Antibody Fv variants against an Aeromonadaceae DUF4250 protein

The target is a DUF4250 domain-containing protein from Aeromonadaceae, possibly one domain of a longer chain.

Target sequence: MDRAQLERMDTHMVLSILNEKLRIECDSLDALLSRYELDRGWLSARMAQIGYRYDSQSNQFRAA

The site centers on a loop, target E37, L38 and D39, flanked by helical residues including target D30, L33 and S34 on one side and R40, G41, W42, S44 and A45 on the other. Target R3 and E7 join it from a helix near the N terminus.

Starting heavy and light variable domains: VH: QITLKESGPTLVKPTQTLTLTCTFSGFSVTSSGFRASWIRQPPGKALEWLALIFASDSQNNNPSLKSRLTVTKDTSKNQVVLTMTNMDPVDTATYYCARLTSYGYFDYWGQGTLVTVSS VL: DIQMTQSPSSLSTSVGDRVTITCRASQGIIDLLAWYQQKPGKAPKLLIYEASELASGVASRFSGSGSGTDFTFTISSLQPEDVATYFCQQTYSFTYTFGQGTKLEIK

Here is the predicted structure of the unmutated complex.
């Protein structure tokens, strides 16, 4: 999975994939950004399009 | 201390290919999280972002120019290289390389190099 | 592409005056906006990120505000060393775009 694949995906599918990676592979948002070469700005914007924000306590993107 | 320096020709004829090199000092182009961009500024006009390259060599290019742009790395020289085909006088600009943070902002810039495209 | 429109295009004012520059995005960008200072012959320098966060080592007279489409950059008391061109940048889109700049001069 890479940035080009995520760009082409539906945003709810992106949400699902990112939350899975945060559950299984990455223990923080910074770890996710580094591992998958994502921009925080871009990621925040994509999730905000569907009303989601990163929550550090659950290590998940949640509805805001 | 991190520094970036652009090098390459200052005069190019229309239709020729431009090659510019950005040399990094104090930071490796292979570092985890490495991101670099090329950005240009025509005289008296706004900055225009051209391309981004990652530590992995994947790249994201400005859609309006993507057919003309290639960005590569030379890890042995700690350099990022821009190639831009089919140059035209409207491409006359100061060309900068810059390091992009993971947050999408440019924290270190080279001095810039003026490239003039003229017959 | 997201167009960034700055105003004014140039400004001439006195040392000690408050300076205000605006930047408008062609669509909502939340707070994903930065301000840069570029002195003649020099590379740009980051001053403000995320609309209002002061970059490390930047003087406290510089500030930013706004969200959505309308953003403001302020110098609370202009100093002689603040003569430069100032411009905004959005990072909401992968096609990063910049405002055309505001040239600031002292009378």
């Amino acid at each position: 999975m890479d940035r080009a694949q995520l760009e082409r995906m539906d945003t709810h599918m992106v949400l699902s994939i990112l939350n899975e990676k945060l559950r299984i592979e990455c223990d923080s948002l910074d770890a996710l950004l580094s591992r998958y070469e994502l921009d925080r700005g871009w990621l925040s914007a994509r999730m905000a399009q569907i009303g989601y924000r990163y929550d550090s306590q659950s290590n998940q993107f949640r509805a805001a | 201390q991190i520094t970036l320096k652009e090098s390459g020709p200052t005069l190019v004829k229309p239709t020729q290919t431009l090659t510019l090199t950005c040399t990094f000092s104090g930071f490796s182009v292979t570092s985890s999280g490495f991101r670099a961009s090329w950005i240009r500024q025509p005289p008296g006009k706004a900055l225009e972002w051209l391309a981004l390259i990652f530590a992995s060599d994947s790249q994201n290019n400005n859609p309006s120019l993507k057919s003309r742009l290639t960005v590569t790395k030379d890890t042995s020289k700690n350099q990022v290289v821009l190639t831009m085909t089919n140059m035209d006088p409207v491409d006359t600009a100061t060309y900068y390389c810059a390091r992009l943070t993971s947050y999408g902002y440019f924290d270190y810039w080279g001095q810039g190099t003026l490239v003039t495209v003229s017959s | 592409d997201i167009q960034m429109t700055q105003s004014p295009s140039s400004l001439s004012t006195s040392v000690g005056d408050r300076v205000t520059i605006t930047c408008r995005a062609s669509q909502g960008i939340i707070d994903l906006l930065a301000w840069y200072q570029q002195k003649p012959g020099k590379a740009p320098k980051l001053l403000i990120y995320e609309a209002s966060e002061l970059a490390s080592g930047v003087a406290s007279r510089f500030s930013g505000s706004g969200s959505g489409t309308d953003f403001t950059f302020t110098i609370s008391s202009l100093q002689p060393e603040d003569v430069a061109t100032y411009f905004c940048q959005q990072t909401y889109s992968f096609t990063y775009t910049f405002g055309q700049g505001t040239k600031l001069e002292i009378k």

Binder residues are marked heavy or light, and numbering runs sequentially along each chain. All structures and binding changes here are computational predictions, with no measurement behind them. Each trial modifies the current lead, initially the starting design.

Trial 1 makes heavy F54H + light T91V, and predicted affinity falls. Heavy F54, in CDR-H2, rests against target R3 and E37, while light T91, in CDR-L3, only grazes target G41 and W42. The variant has no reliable modelled pose, and neither mutation can be blamed separately.

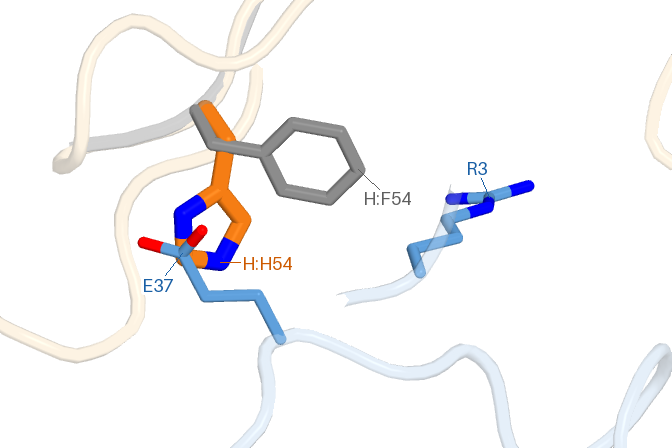
Heavy F54H is overlaid on the earlier pose, with the old side chain gray, the new one orange and target R3 and E37 blue. Throughout, dashed lines are the polar contacts of just the one model drawn; only those that persist from model to model count as bonds in the text.

In trial 2, light Y96F sends computed binding sharply down. This CDR-L3 tyrosine hydrogen bonds to target D39, and phenylalanine keeps the ring but lacks the hydroxyl. The variant cannot be placed with confidence, but so large a cost for so small a change suggests that the bond is important.

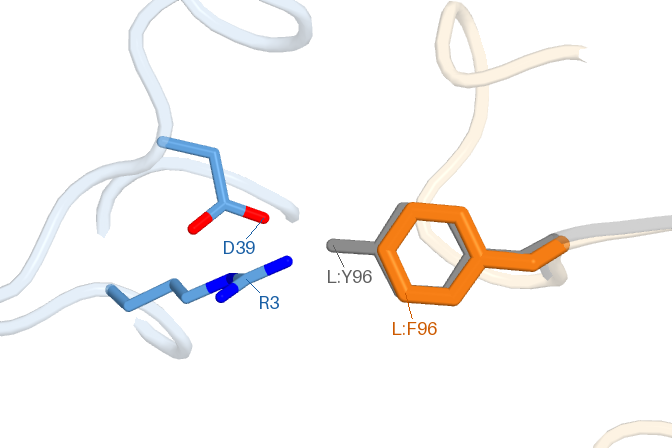
Light Y96F is overlaid on the earlier pose beside target R3 and D39.

Trial 3, heavy F54N + light F94W, is disfavored by the calculation. It replaces the heavy-chain ring lying against target R3 and E37 with a small amide and enlarges the CDR-L3 ring lying against target R3 and W42. Lost packing or crowding could be responsible, but there is no dependable pose to check.

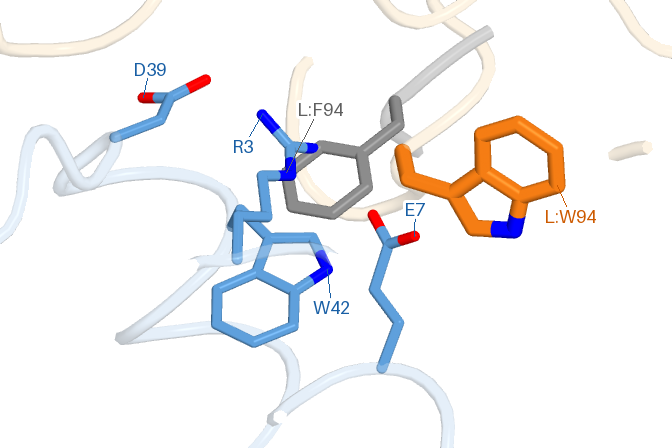
Light F94W is shown with target R3, E7, D39 and W42.

Trial 4 introduces heavy S102Q + Y103D in CDR-H3, and predicted affinity rises. Heavy Q102 keeps the main-chain hydrogen bond with target R40, and its longer side chain reaches target L33. Heavy D103 forms a salt bridge with target R40, where tyrosine offered packing. Elsewhere, heavy N60 gains a hydrogen bond to target R3, and light F94 settles against target L38 and D39. Either mutation could contribute, and both enter the current lead.

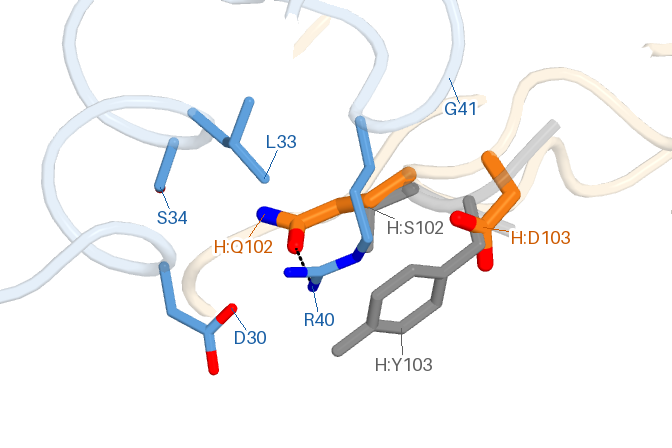
Heavy S102Q + Y103D is shown with target D30, L33, S34, R40 and G41.

With heavy S58R + light Y96L in trial 5, predicted affinity is much lower. In the current lead, heavy S58 of CDR-H2 hydrogen bonds to target E37, and light Y96 to target R3 and D39. No trustworthy pose emerges. Losing the tyrosine hydroxyl is a likely cause, given trial 2, though the bulky arginine may also hurt.

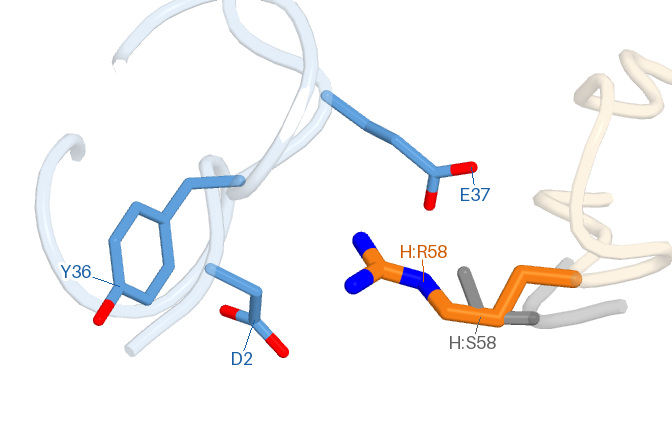
Heavy S58R appears with target D2, Y36 and E37.

Trial 6 places heavy S56E + N60D in CDR-H2, and computed binding goes down. Heavy D60 turns a hydrogen bond with target R3 into a salt bridge. Heavy E56, however, loses the serine's hydrogen bond to target E37 and merely brushes target S34. An acid is a poor partner for glutamate, which plausibly outweighs the new charge pair.

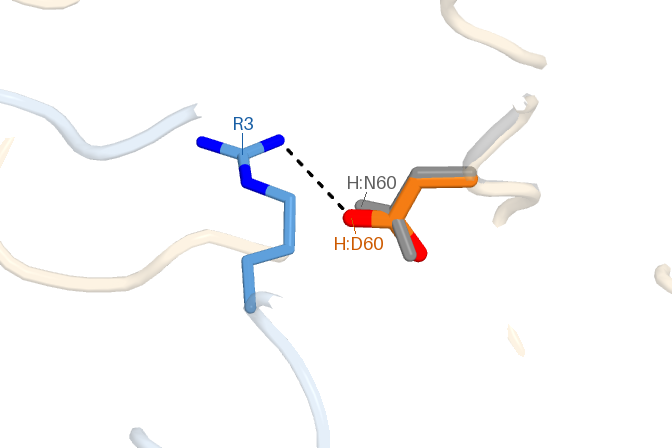
Heavy N60D is shown beside target R3.

Trial 7 tests light F94D alone, and predicted affinity falls. The phenylalanine spreads across target R3, E7, L38, D39 and W42, and its backbone hydrogen bonds to target E7. Aspartate gains a salt bridge with target R3 but gives up most of that surface and brings a negative charge near target E7. Heavy F54 also loses its packing with target R3. In this background, the salt bridge apparently does not repay the losses.

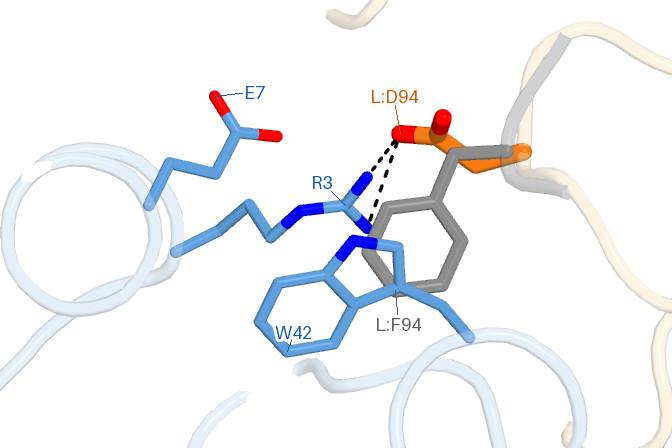
Light F94D is shown with target R3, E7 and W42, the old binder overlaid on the new pose.

The calculation strongly disfavors trial 8, light F94T + Y96L. Threonine is too small to cover the phenylalanine's patch, and leucine cannot supply the tyrosine's hydrogen bonds to target R3 and D39. The pose is uncertain, but the result matches the other replacements of light Y96.

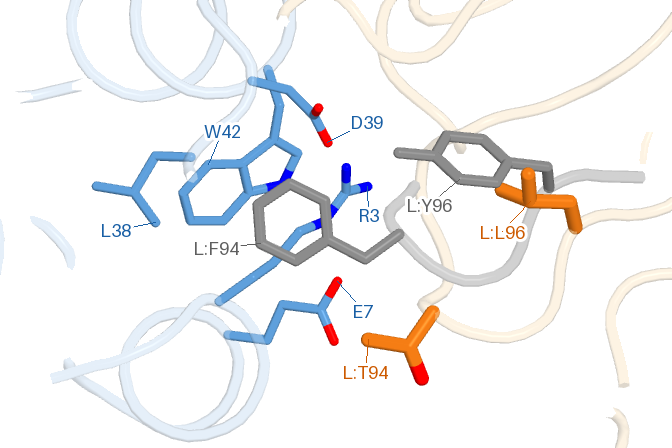
Light F94T + Y96L appears with target R3, E7, L38, D39 and W42.

Trial 9 makes heavy F54R, and computed binding goes up. Arginine still lies against target R3 and E37 and adds a salt bridge with target D39, which seems to outweigh the like charge of target R3. The pose shifts: the backbones of heavy A55 and S56 hydrogen bond to target E37, and heavy Q102 bonds to the backbone of target D30. Heavy S58 lets go of target E37, and heavy R35 of the target L33 backbone. This variant becomes the current lead.

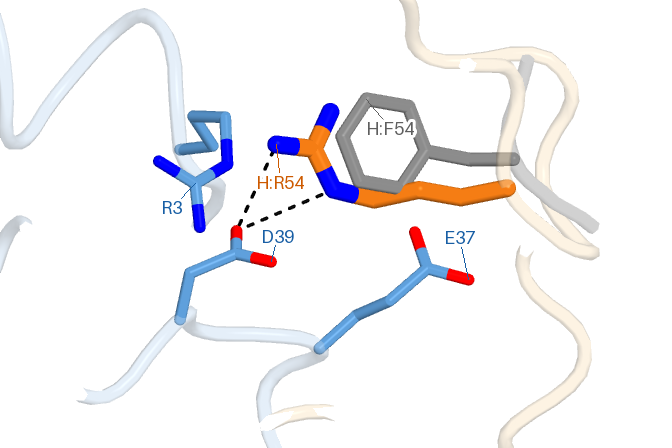
Heavy F54R is shown with target R3, E37 and D39, the old binder overlaid on the new pose.

In trial 10, heavy S56K lowers predicted affinity. Lysine keeps the backbone hydrogen bond to target E37 but trades the serine's side-chain bond for simple packing. No salt bridge forms despite the opposite charges, suggesting that a short, well-placed donor suits this spot better.

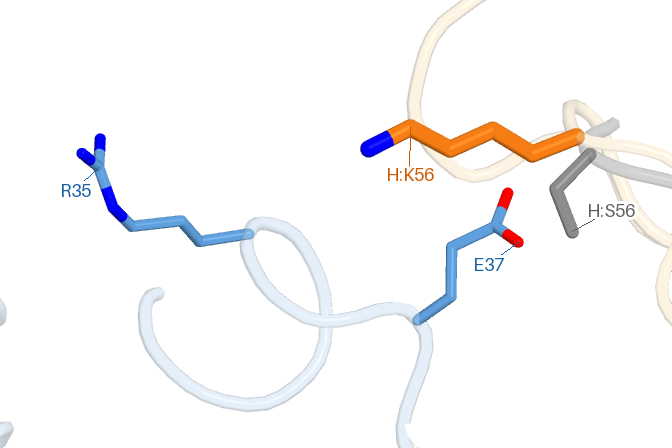
Heavy S56K is shown near target R35 and E37.

Trial 11 combines heavy S56G + light L32I, and computed binding drops steeply. Glycine removes the hydroxyl that engages target E37 and may loosen CDR-H2. Light L32, in CDR-L1, has only glancing contact with target R40, G41 and S44. That makes the serine the likelier cause, although the paired change and an unreliable pose leave this open.

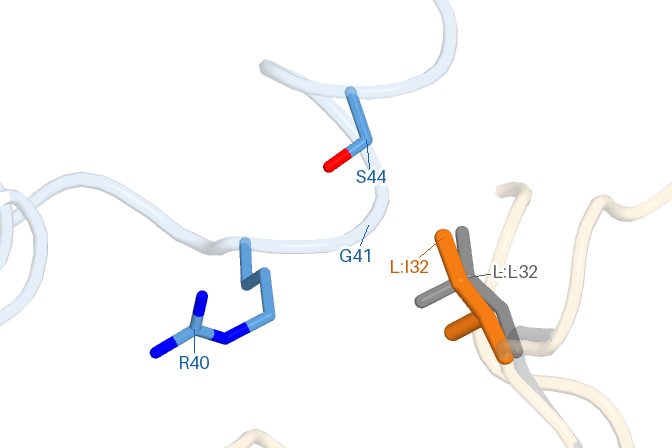
Light L32I is overlaid on the earlier pose beside target R40, G41 and S44.

For heavy S32Q + R35G in trial 12, predicted affinity is far lower. Both positions lie in CDR-H1. Heavy S32 hardly reaches target S34, whereas heavy R35 forms a salt bridge with target D39 and hydrogen bonds to the backbone of target L38. Removing the arginine probably dominates, though the variant cannot be positioned reliably.

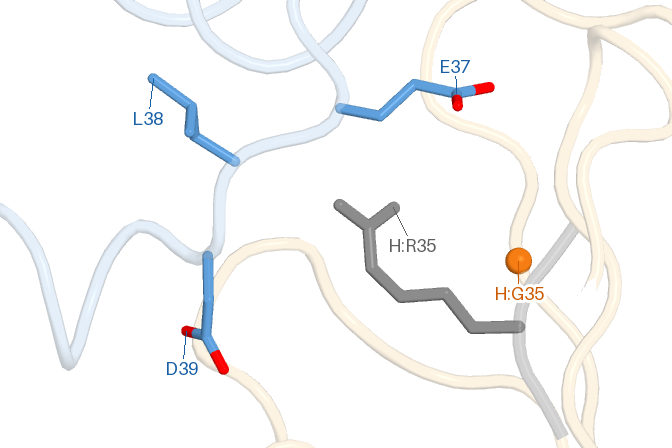
Heavy R35G appears with target E37, L38 and D39.

Trial 13, heavy R54F + D107L, is disfavored by the calculation. Restoring phenylalanine removes the salt bridge with target D39, and the pose shifts, undoing the hydrogen bonds gained in trial 9. Heavy S58 regains target E37, and light I30 meets target A45. Heavy position 107, in CDR-H3, has no persistent target contact with either side chain, so the reversion is the simpler explanation.

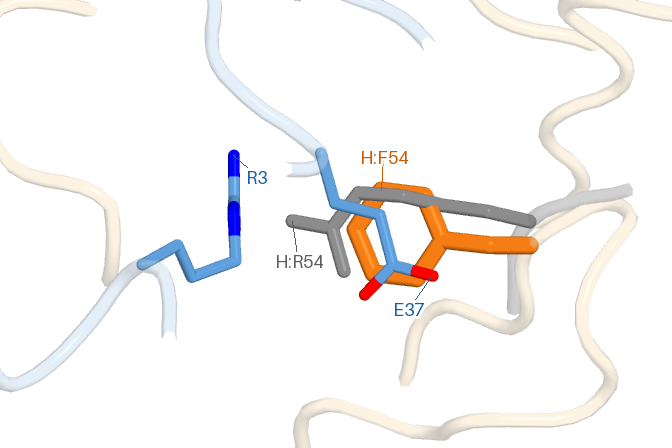
Heavy R54F is shown with target R3 and E37, the old binder overlaid on the new pose.

Trial 14 tests heavy S56E alone, and predicted affinity falls sharply. The serine holds target E37 through both backbone and hydroxyl. No credible pose is available, but a longer, negatively charged side chain would be expected to break the hydroxyl contact and repel target E37, consistent with trial 6.

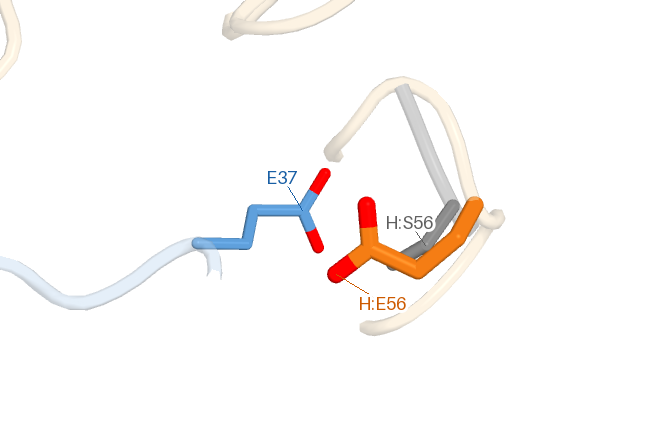
Heavy S56E is overlaid on the earlier pose next to target E37.

With heavy D103N + light S93G in trial 15, predicted affinity is higher. In the current lead, heavy D103 now rests against target R40 without a salt bridge and sits near the like charge of target D30. Asparagine keeps the packing and removes that conflict. In CDR-L3, light S93 has no lasting contact, whereas glycine makes main-chain hydrogen bonds with target G41 and W42, perhaps because it lets the loop approach more closely. Either change may help, and both are carried forward.

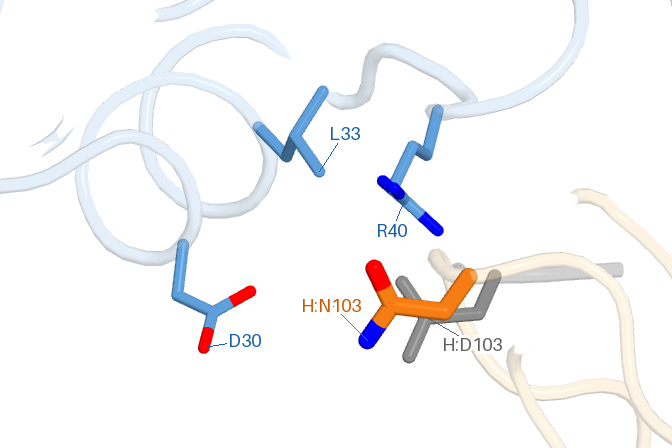
Heavy D103N is shown with target D30, L33 and R40.

Trial 16 makes light T91S + F94D, and computed binding goes up. Light S91, like the threonine, only skims target G41. Light D94 exchanges packing against target E7, D39 and W42 for a salt bridge with target R3, while sitting near the negative charge of target E7. Heavy N103 gains a hydrogen bond to target D30, and light Y92 reaches target S44. Since light F94D is disfavored in trial 7, the difference may come from light T91S or from the intervening mutations, after which the phenylalanine has less packing to lose. Both mutations are kept.

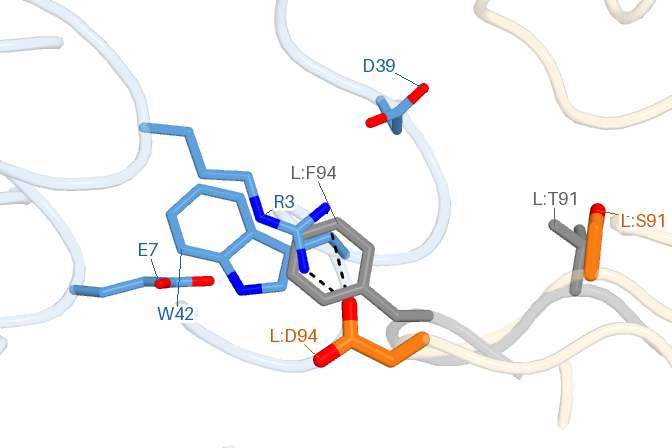
Light T91S + F94D appears with target R3, E7, D39 and W42.

The trial 16 variant is the best overall, with predicted affinity far higher than at the start. It carries heavy F54R + S102Q + Y103N and light T91S + S93G + F94D.

Final sequence: VH: QITLKESGPTLVKPTQTLTLTCTFSGFSVTSSGFRASWIRQPPGKALEWLALIRASDSQNNNPSLKSRLTVTKDTSKNQVVLTMTNMDPVDTATYYCARLTQNGYFDYWGQGTLVTVSS VL: DIQMTQSPSSLSTSVGDRVTITCRASQGIIDLLAWYQQKPGKAPKLLIYEASELASGVASRFSGSGSGTDFTFTISSLQPEDVATYFCQQSYGDTYTFGQGTKLEIK

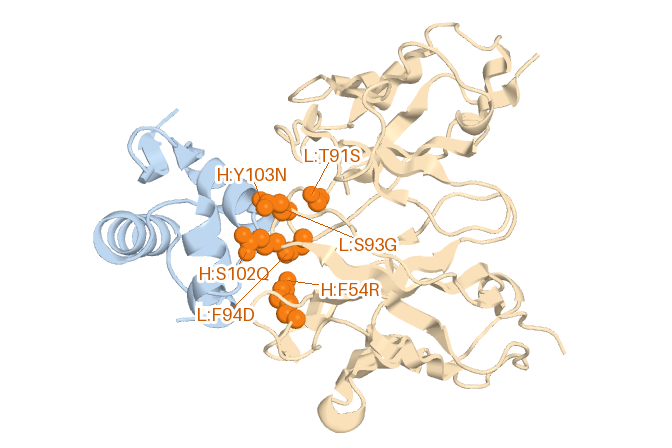
The final complex shows the target in pale blue, the binder in pale orange and side chains that differ from the start as orange spheres.

The predictions favor a binder that surrounds the target's acidic loop with positive charges and well-placed hydrogen-bond donors. That means arginines at heavy 35 and 54 for target D39, tyrosine retained at light 96, and serine at heavy 56, whose hydroxyl joins the local backbone in holding target E37. On the flanking helices, they favor neutral amides at heavy 102 and 103, which can bond to both target D30 and R40, and glycine at light 93 against the target backbone, although these come from paired mutations. In the final model, light D31 also forms a salt bridge with target R40, light L32 lies against that arginine, and light Y92 covers target S44 and A45. Aspartate at light 94 pairs with target R3 but is favored only in the later background, alongside light S91. The calculations argue against losing the light Y96 hydroxyl, removing either heavy-chain arginine at the loop, or putting a long charged side chain, especially an acid, at heavy 56.